The starting design is a 69-residue minibinder that lays its first strand alongside a strand of its target, a putative bacterial pterin-4-alpha-carbinolamine dehydratase. Every structure and binding outcome here is computed; nothing is measured.

Target sequence: MASELAQKECIPCKGGVPPLKGKELSILLEKLGNGWKVIDEHHLEKEYTFPNFRQALDFTIRAGELAEAQFHHPDIYLAWGKVKLTIWTHKINGLTESDFVWAAKADQEREKL

Starting binder: GRRIAIVLRFEDGDHPDYTLFITVATRRRGELVLQAYRWRRRTRALAPISVEEAGLDAAARAFLEEDLR

The binder's Ile6 and Leu8 form backbone hydrogen bonds with target Leu78 and Ile76. Further along, binder Phe10 rests against target His73 and Pro74, while Tyr18, on the binder's second strand, meets target Glu68, Phe71 and His73. A binder helix covers target Tyr77 and Lys82. Each variant mutates the reference, meaning the best binder so far, and is compared with it.

## Variant 1: Leu8Asn

Q: Is Leu8Asn a gain or a loss for binding?

A: A large predicted loss. Leu8 pairs with the backbone of target Ile76 and packs against that residue, whereas the asparagine variant cannot be placed reliably. A polar amide is probably a poor partner for this hydrophobic spot. The reference keeps leucine.

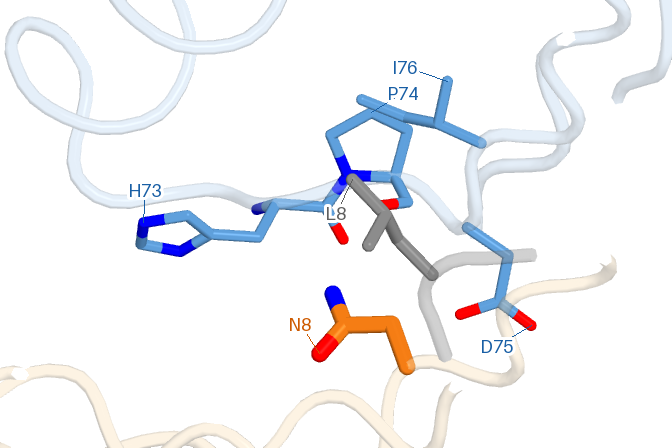
Leu8Asn laid onto the reference pose, with the old side chain gray, the new one orange, and target His73, Pro74, Asp75 and Ile76 blue. Here and below, any dashes link polar atoms that lie close in one sampled model; the text goes by what most predictions agree on, which may be fewer bonds.

## Variant 2: Arg41Phe

Q: What's the verdict on Arg41Phe?

A: Unfavourable, with weaker predicted binding. Arg41 reaches from a binder loop to lie against target Phe71. Phenylalanine might seem a natural partner for that ring, but it only grazes target Glu68. Arginine's long, flexible chain may reach the ring more easily, and it stays.

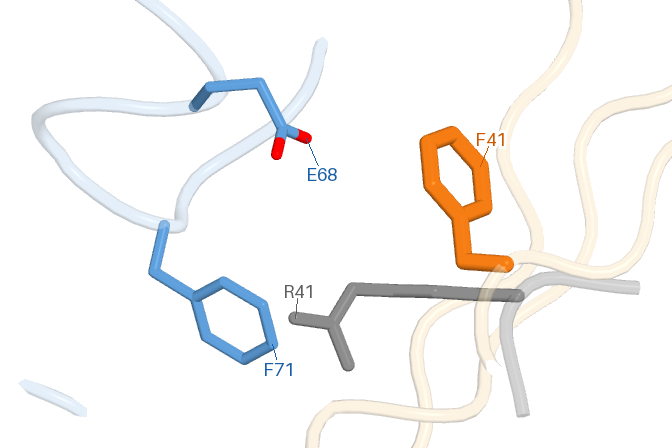
Arg41Phe beside target Glu68 and Phe71.

## Variant 3: Tyr18Asn

Q: With Tyr18Asn in the binder, is the complex more or less stable?

A: Less stable, by prediction. Tyrosine hydrogen-bonds to target Glu68 and packs against Phe71 and His73, while asparagine merely brushes His73. It seems too short to span this patch and has no ring to offer, so Tyr18 remains.

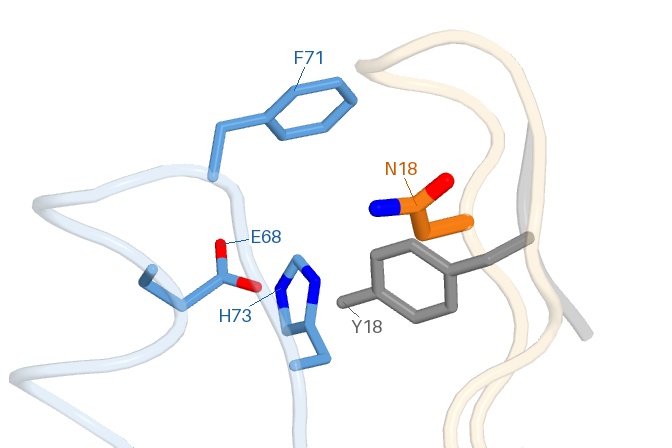
Tyr18Asn with target Glu68, Phe71 and His73.

## Variant 4: Ile6Met, Asp14Trp, Tyr18Thr

Q: Do Ile6Met, Asp14Trp and Tyr18Thr add up to a gain or a loss?

A: A predicted loss, so none is kept. Met6 preserves the contacts with target Leu78. Trp14, on the first strand, trades aspartate's contacts with target Thr89, His90 and Lys91 for packing against target Pro12, Phe71 and His72. Thr18 loses tyrosine's hold on the target. That may contribute, but the effects cannot be separated.

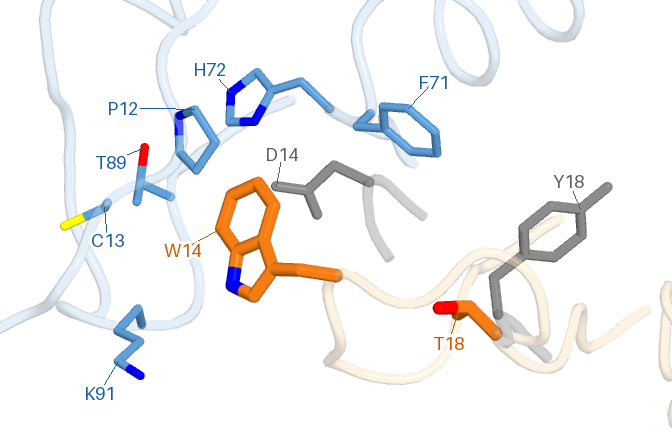
Asp14Trp and Tyr18Thr, with the old binder laid onto the new pose, near target Pro12, Phe71, His72, Thr89 and Lys91.

## Variant 5: Pro16Gly

Q: What's the verdict on Pro16Gly?

A: Favourable: predicted binding improves, and this becomes the reference. The loop proline leans on target Phe71, which glycine hardly reaches. Elsewhere, binder Ile4 now meets target Phe53 and binder Phe63 meets target Leu78, although hydrogen bonds to target His73 and His90 disappear. A more flexible loop may let the binder settle differently; the local contact alone does not explain the gain.

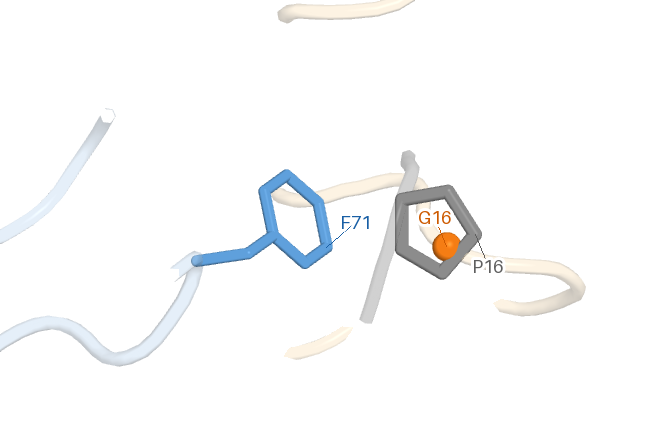
Pro16Gly next to target Phe71.

## Variant 6: Ile4Pro, Glu11Gly, Leu64Ala

Q: Would Ile4Pro, Glu11Gly and Leu64Ala make the complex more or less stable?

A: Much less stable in the model, and the reference stands. Pro4 gives up the loop's contact with target Phe53, the binder shifts, and its Tyr18 loses the hydrogen bond to target Glu68. Binder Glu11 and Leu64 have little direct contact to lose, but glycine in a strand and a smaller helix residue could loosen the fold.

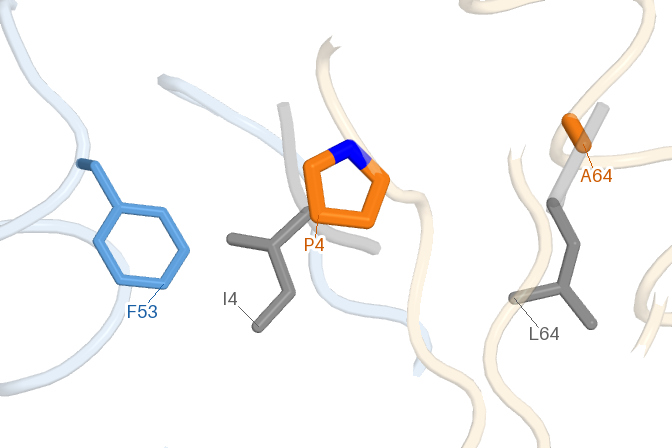
Ile4Pro and Leu64Ala, shown with target Phe53.

## Variant 7: Ile4Lys, Leu8Val, Gly13Gln

Q: Are Ile4Lys, Leu8Val and Gly13Gln together a gain or a loss?

A: Seemingly neither; the prediction is a wash, and the reference is unchanged. Lys4 only skims target Phe53. Val8 keeps the backbone pairing with target Ile76 but not the packing, and Gln13 just reaches target Lys91. New contacts, including a salt bridge from binder Asp12 to that lysine, may compensate.

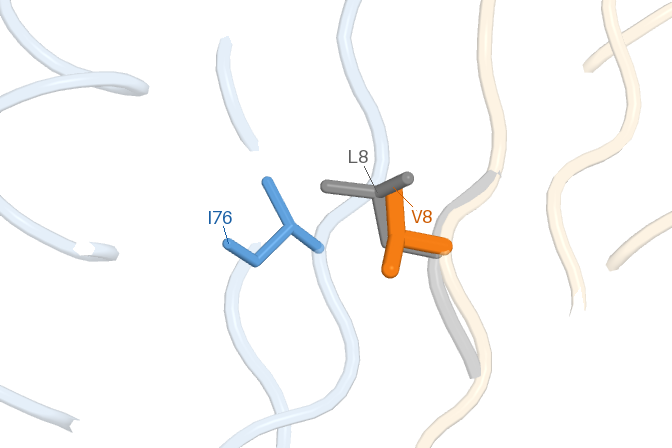
Leu8Val opposite target Ile76.

## Variant 8: Ile4Trp, Ile6Leu, Phe10Asn

Q: What's the verdict on Ile4Trp, Ile6Leu and Phe10Asn?

A: Unfavourable, with much weaker predicted binding. Trp4 leaves target Phe53, and Leu6 retains only the backbone bond to target Leu78. Asn10 keeps the contacts with target His73 and Asp75 and adds hydrogen bonds to Pro74 and His90. Those polar additions apparently cannot offset the lost hydrophobic packing, and the set is dropped.

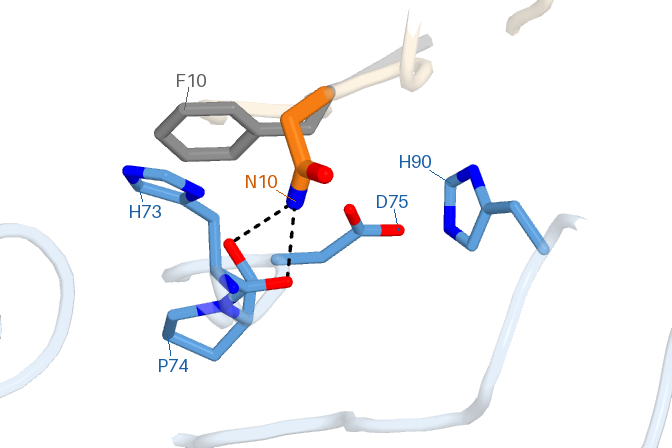
Phe10Asn among target His73, Pro74, Asp75 and His90.

## Variant 9: Ile4Tyr, Asp12His, Tyr18Ser

Q: Is the complex more or less stable with Ile4Tyr, Asp12His and Tyr18Ser?

A: Far less stable, as computed, so none carries forward. Tyr4 still lies against target Phe53, while His12, on the first strand, switches from target His90 to Phe71. Ser18 makes no lasting contact. Its hydroxyl probably sits too near the backbone to reach target Glu68, though the other mutations may share the blame.

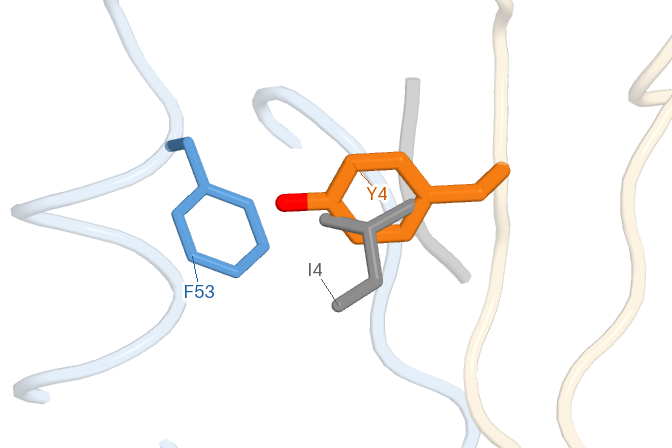
Ile4Tyr beside target Phe53.

## Variant 10: Ala5Val

Q: Would you call Ala5Val a gain or a loss?

A: A large loss in predicted binding. Alanine, on the first strand, sits lightly by target Leu78 and Ala79. Valine packs against target Tyr77 and Ala79, but binder Phe63 loses its contacts with target Leu78 and Ala79. The branched side chain may crowd the helix out of position. Alanine stays.

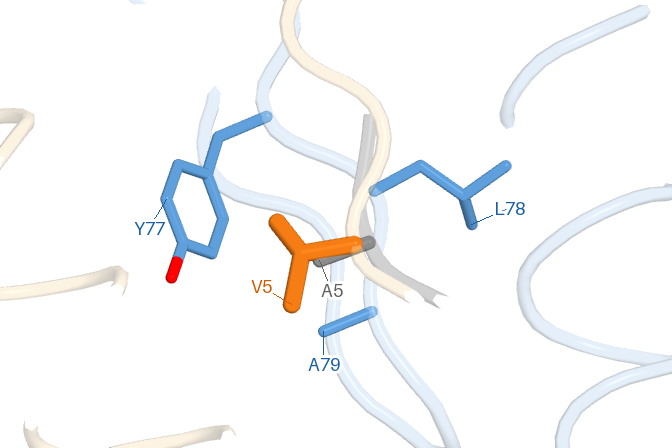
Ala5Val with target Tyr77, Leu78 and Ala79.

## Variant 11: Asp12Glu, Arg61Tyr, Asp67Asn

Q: What's the verdict on Asp12Glu, Arg61Tyr and Asp67Asn?

A: Strongly favourable: predicted binding improves greatly, and all three join Gly16 in the reference. Glu12 keeps the contact with target His90 and adds a salt bridge to Lys91 and a hydrogen bond to its backbone, plausibly through its longer reach. In the helix, Asn67 packs against target Ala79 and Lys82 and hydrogen-bonds to the lysine, where the outgoing aspartate has no stable contact. Neither residue at binder position 61 engages the target. No mutation can claim the gain alone.

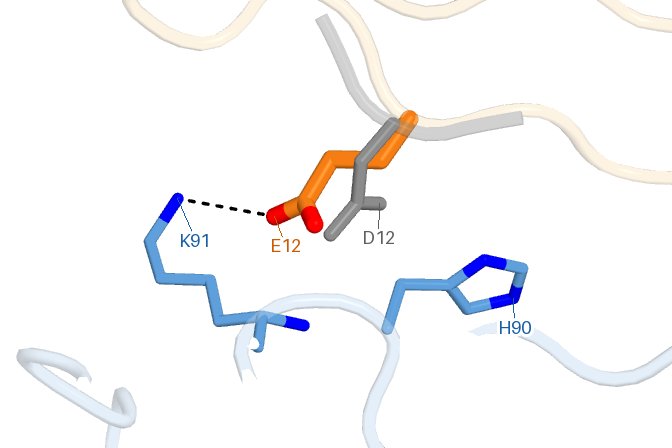
Asp12Glu near target His90 and Lys91.

## Variant 12: Arg3Glu, Phe10Met, Asn67Tyr

Q: If Arg3Glu, Phe10Met and Asn67Tyr go in, is the complex more or less stable?

A: Predicted to be much less stable, so the reference holds. Glu3 keeps the loop against target Trp80 but reverses the charge. Met10 retains target His73 and Asp75 while losing His90, perhaps for want of a flat ring. Tyr67 moves its hydrogen bond from target Lys82 to Glu47 and leaves Ala79. Any of these could matter.

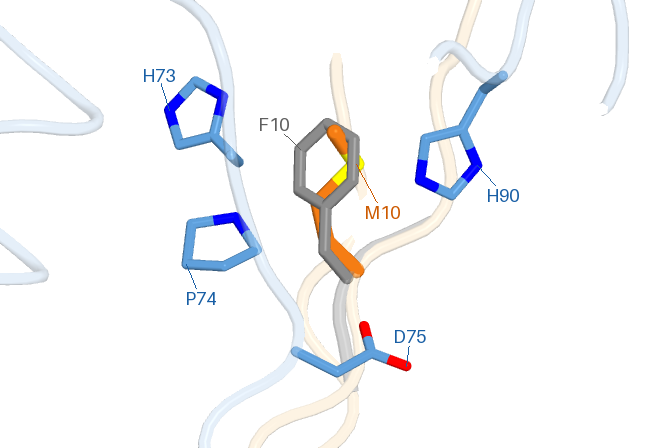
Phe10Met among target His73, Pro74, Asp75 and His90.

## Variant 13: Tyr18Asn

Q: In the current reference, is Tyr18Asn a gain or a loss?

A: Again a predicted loss. Asparagine forfeits the bond to target Glu68 and the packing against Phe71 and His73, and binder Arg41 also slips off target Phe71. The same result in two backgrounds suggests that tyrosine, which is retained, anchors this patch.

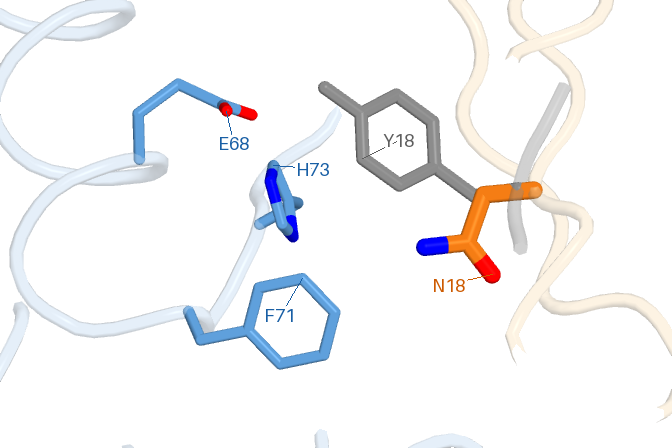
Tyr18Asn beside target Glu68, Phe71 and His73.

## Variant 14: Leu8Arg, Tyr18Gln, Ala60Lys

Q: What's the verdict on Leu8Arg, Tyr18Gln and Ala60Lys?

A: Very unfavourable in the prediction, and none is adopted. No dependable pose emerges, so the new contacts are unknown. Arg8 would put a charge beside hydrophobic target Ile76, Gln18 removes the aromatic ring, and Lys60 adds bulk where the helix skims target Tyr77. Each is a plausible cost.

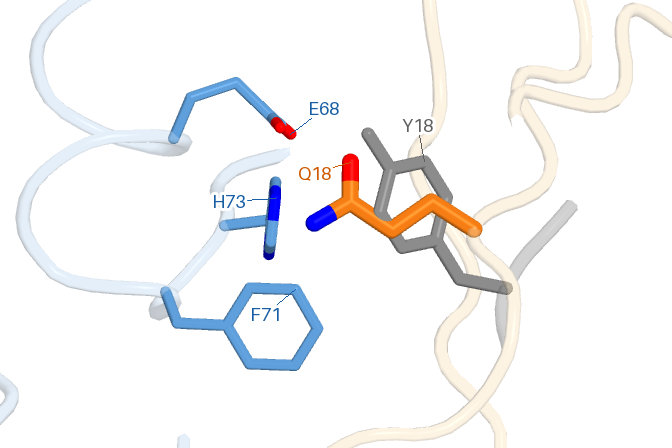
Tyr18Gln laid onto the reference pose, with target Glu68, Phe71 and His73.

## Variant 15: Arg9Asn, Tyr18Ser, Arg41Lys

Q: Do Arg9Asn, Tyr18Ser and Arg41Lys leave the complex more or less stable?

A: Much less stable, as modelled. On the first strand, Asn9 still meets target Asp75. Ser18 and Lys41, however, both lose their hold around target Phe71, and binder Glu12 loses its salt bridge to target Lys91. Uncovering the aromatic patch probably contributes. The reference stays.

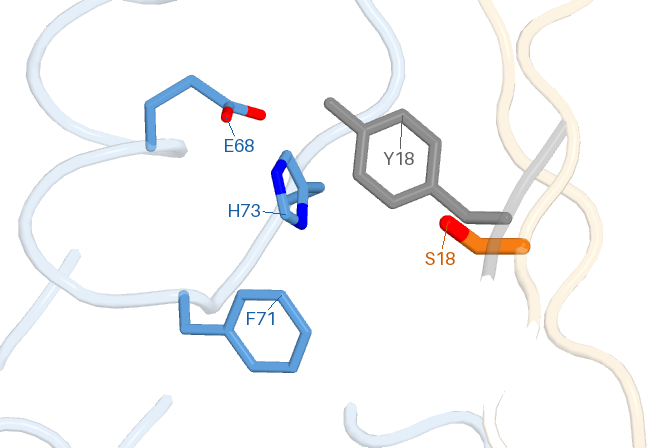
Tyr18Ser with target Glu68, Phe71 and His73.

## Variant 16: Ala5Pro, Phe10Arg, Glu12Asp

Q: Is the combination of Ala5Pro, Phe10Arg and Glu12Asp a gain or a loss?

A: A large predicted loss, and it is set aside. The binder's placement is too uncertain to read contacts from. Proline may distort the pairing strand near target Ala79, arginine replaces the ring between target His73 and His90, and aspartate shortens the reach toward target Lys91.

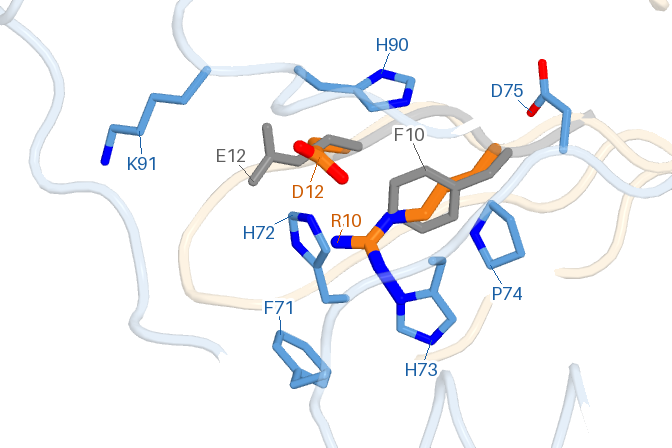
Phe10Arg and Glu12Asp near target His73, Asp75, His90 and Lys91.

## Variant 17: Val7Ile, Glu12Trp, Tyr18Thr

Q: What's the verdict on Val7Ile, Glu12Trp and Tyr18Thr?

A: Unfavourable, with far weaker binding expected. Ile7 preserves the strand's packing against target Tyr77. Trp12 lies against target His73 and His90 but gives up the bonds to Lys91, and Thr18 falls out of contact. The latter two mutations look the likelier causes, and none is kept.

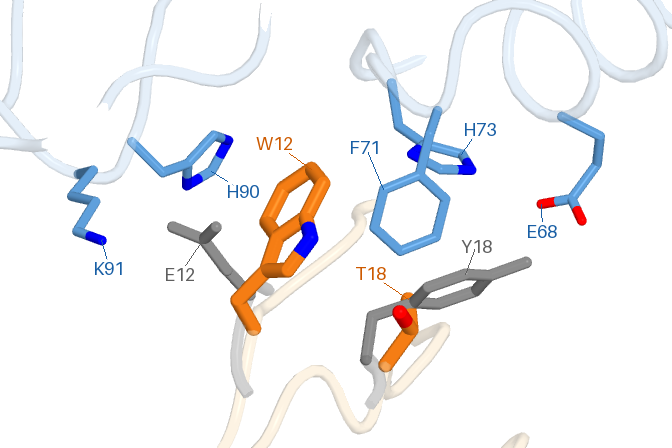
Glu12Trp and Tyr18Thr with target Glu68, Phe71, His73, His90 and Lys91.

## Variant 18: Glu12Arg

Q: Would Glu12Arg make the complex more or less stable?

A: Less stable, by prediction. Arginine still rests on target His90 but loses the salt bridge and hydrogen bond to Lys91, and binder Phe10 comes away from that histidine. A positive charge probably suits the nearby lysine poorly, so glutamate stays.

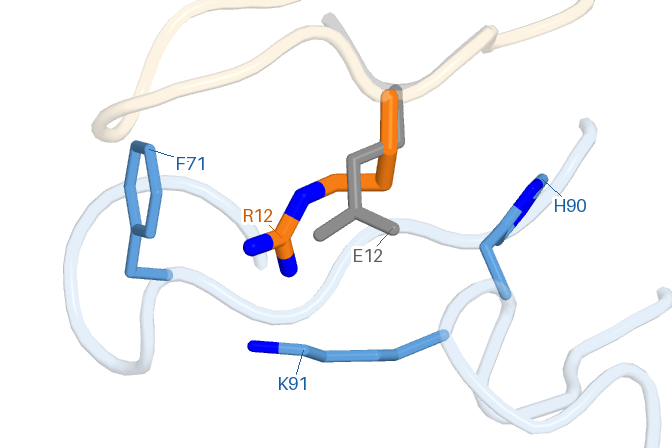
Glu12Arg beside target Phe71, His90 and Lys91.

## What this target wants

The best design overall is variant 11, which carries Asp12Glu, Pro16Gly, Arg61Tyr and Asp67Asn. It is predicted to bind far better than the start, and its interface is modelled with confidence.

Final binder: GRRIAIVLRFEEGDHGDYTLFITVATRRRGELVLQAYRWRRRTRALAPISVEEAGLDAAAYAFLEENLR

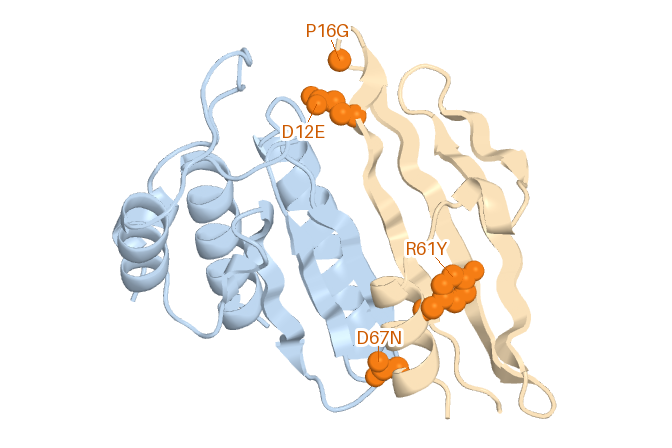
The whole final complex, with the target pale blue, the binder pale orange and the side chains that differ from the start as orange spheres.

The predictions favour a binder strand that pairs with target Ile76 and Leu78 and brings hydrophobic side chains to the seam. Binder Ile6, Val7 and Leu8 meet target Leu78, Tyr77 and Ile76, flanked by binder Ile4 on target Phe53 and binder Phe10 between target His73 and His90. Valine is tolerated at position 8 in one combination. Position 5 does best as a small alanine, apparently leaving room for the binder's Phe63.

Around target Glu68, Phe71 and His73, the models prefer the ring and hydroxyl of binder Tyr18, with Arg41 alongside and glycine at loop position 16. They also favour glutamate at 12, facing target Lys91, and asparagine at 67, facing target Lys82, although the support for Asn67 comes only from combined mutations.

On the same evidence, the things to avoid in the binder are a polar residue at 8, a smaller nonaromatic one at 18, extra bulk at 5, a positive charge at 12 and phenylalanine at 41. Replacing Phe10 also looks risky, though it is never tested alone.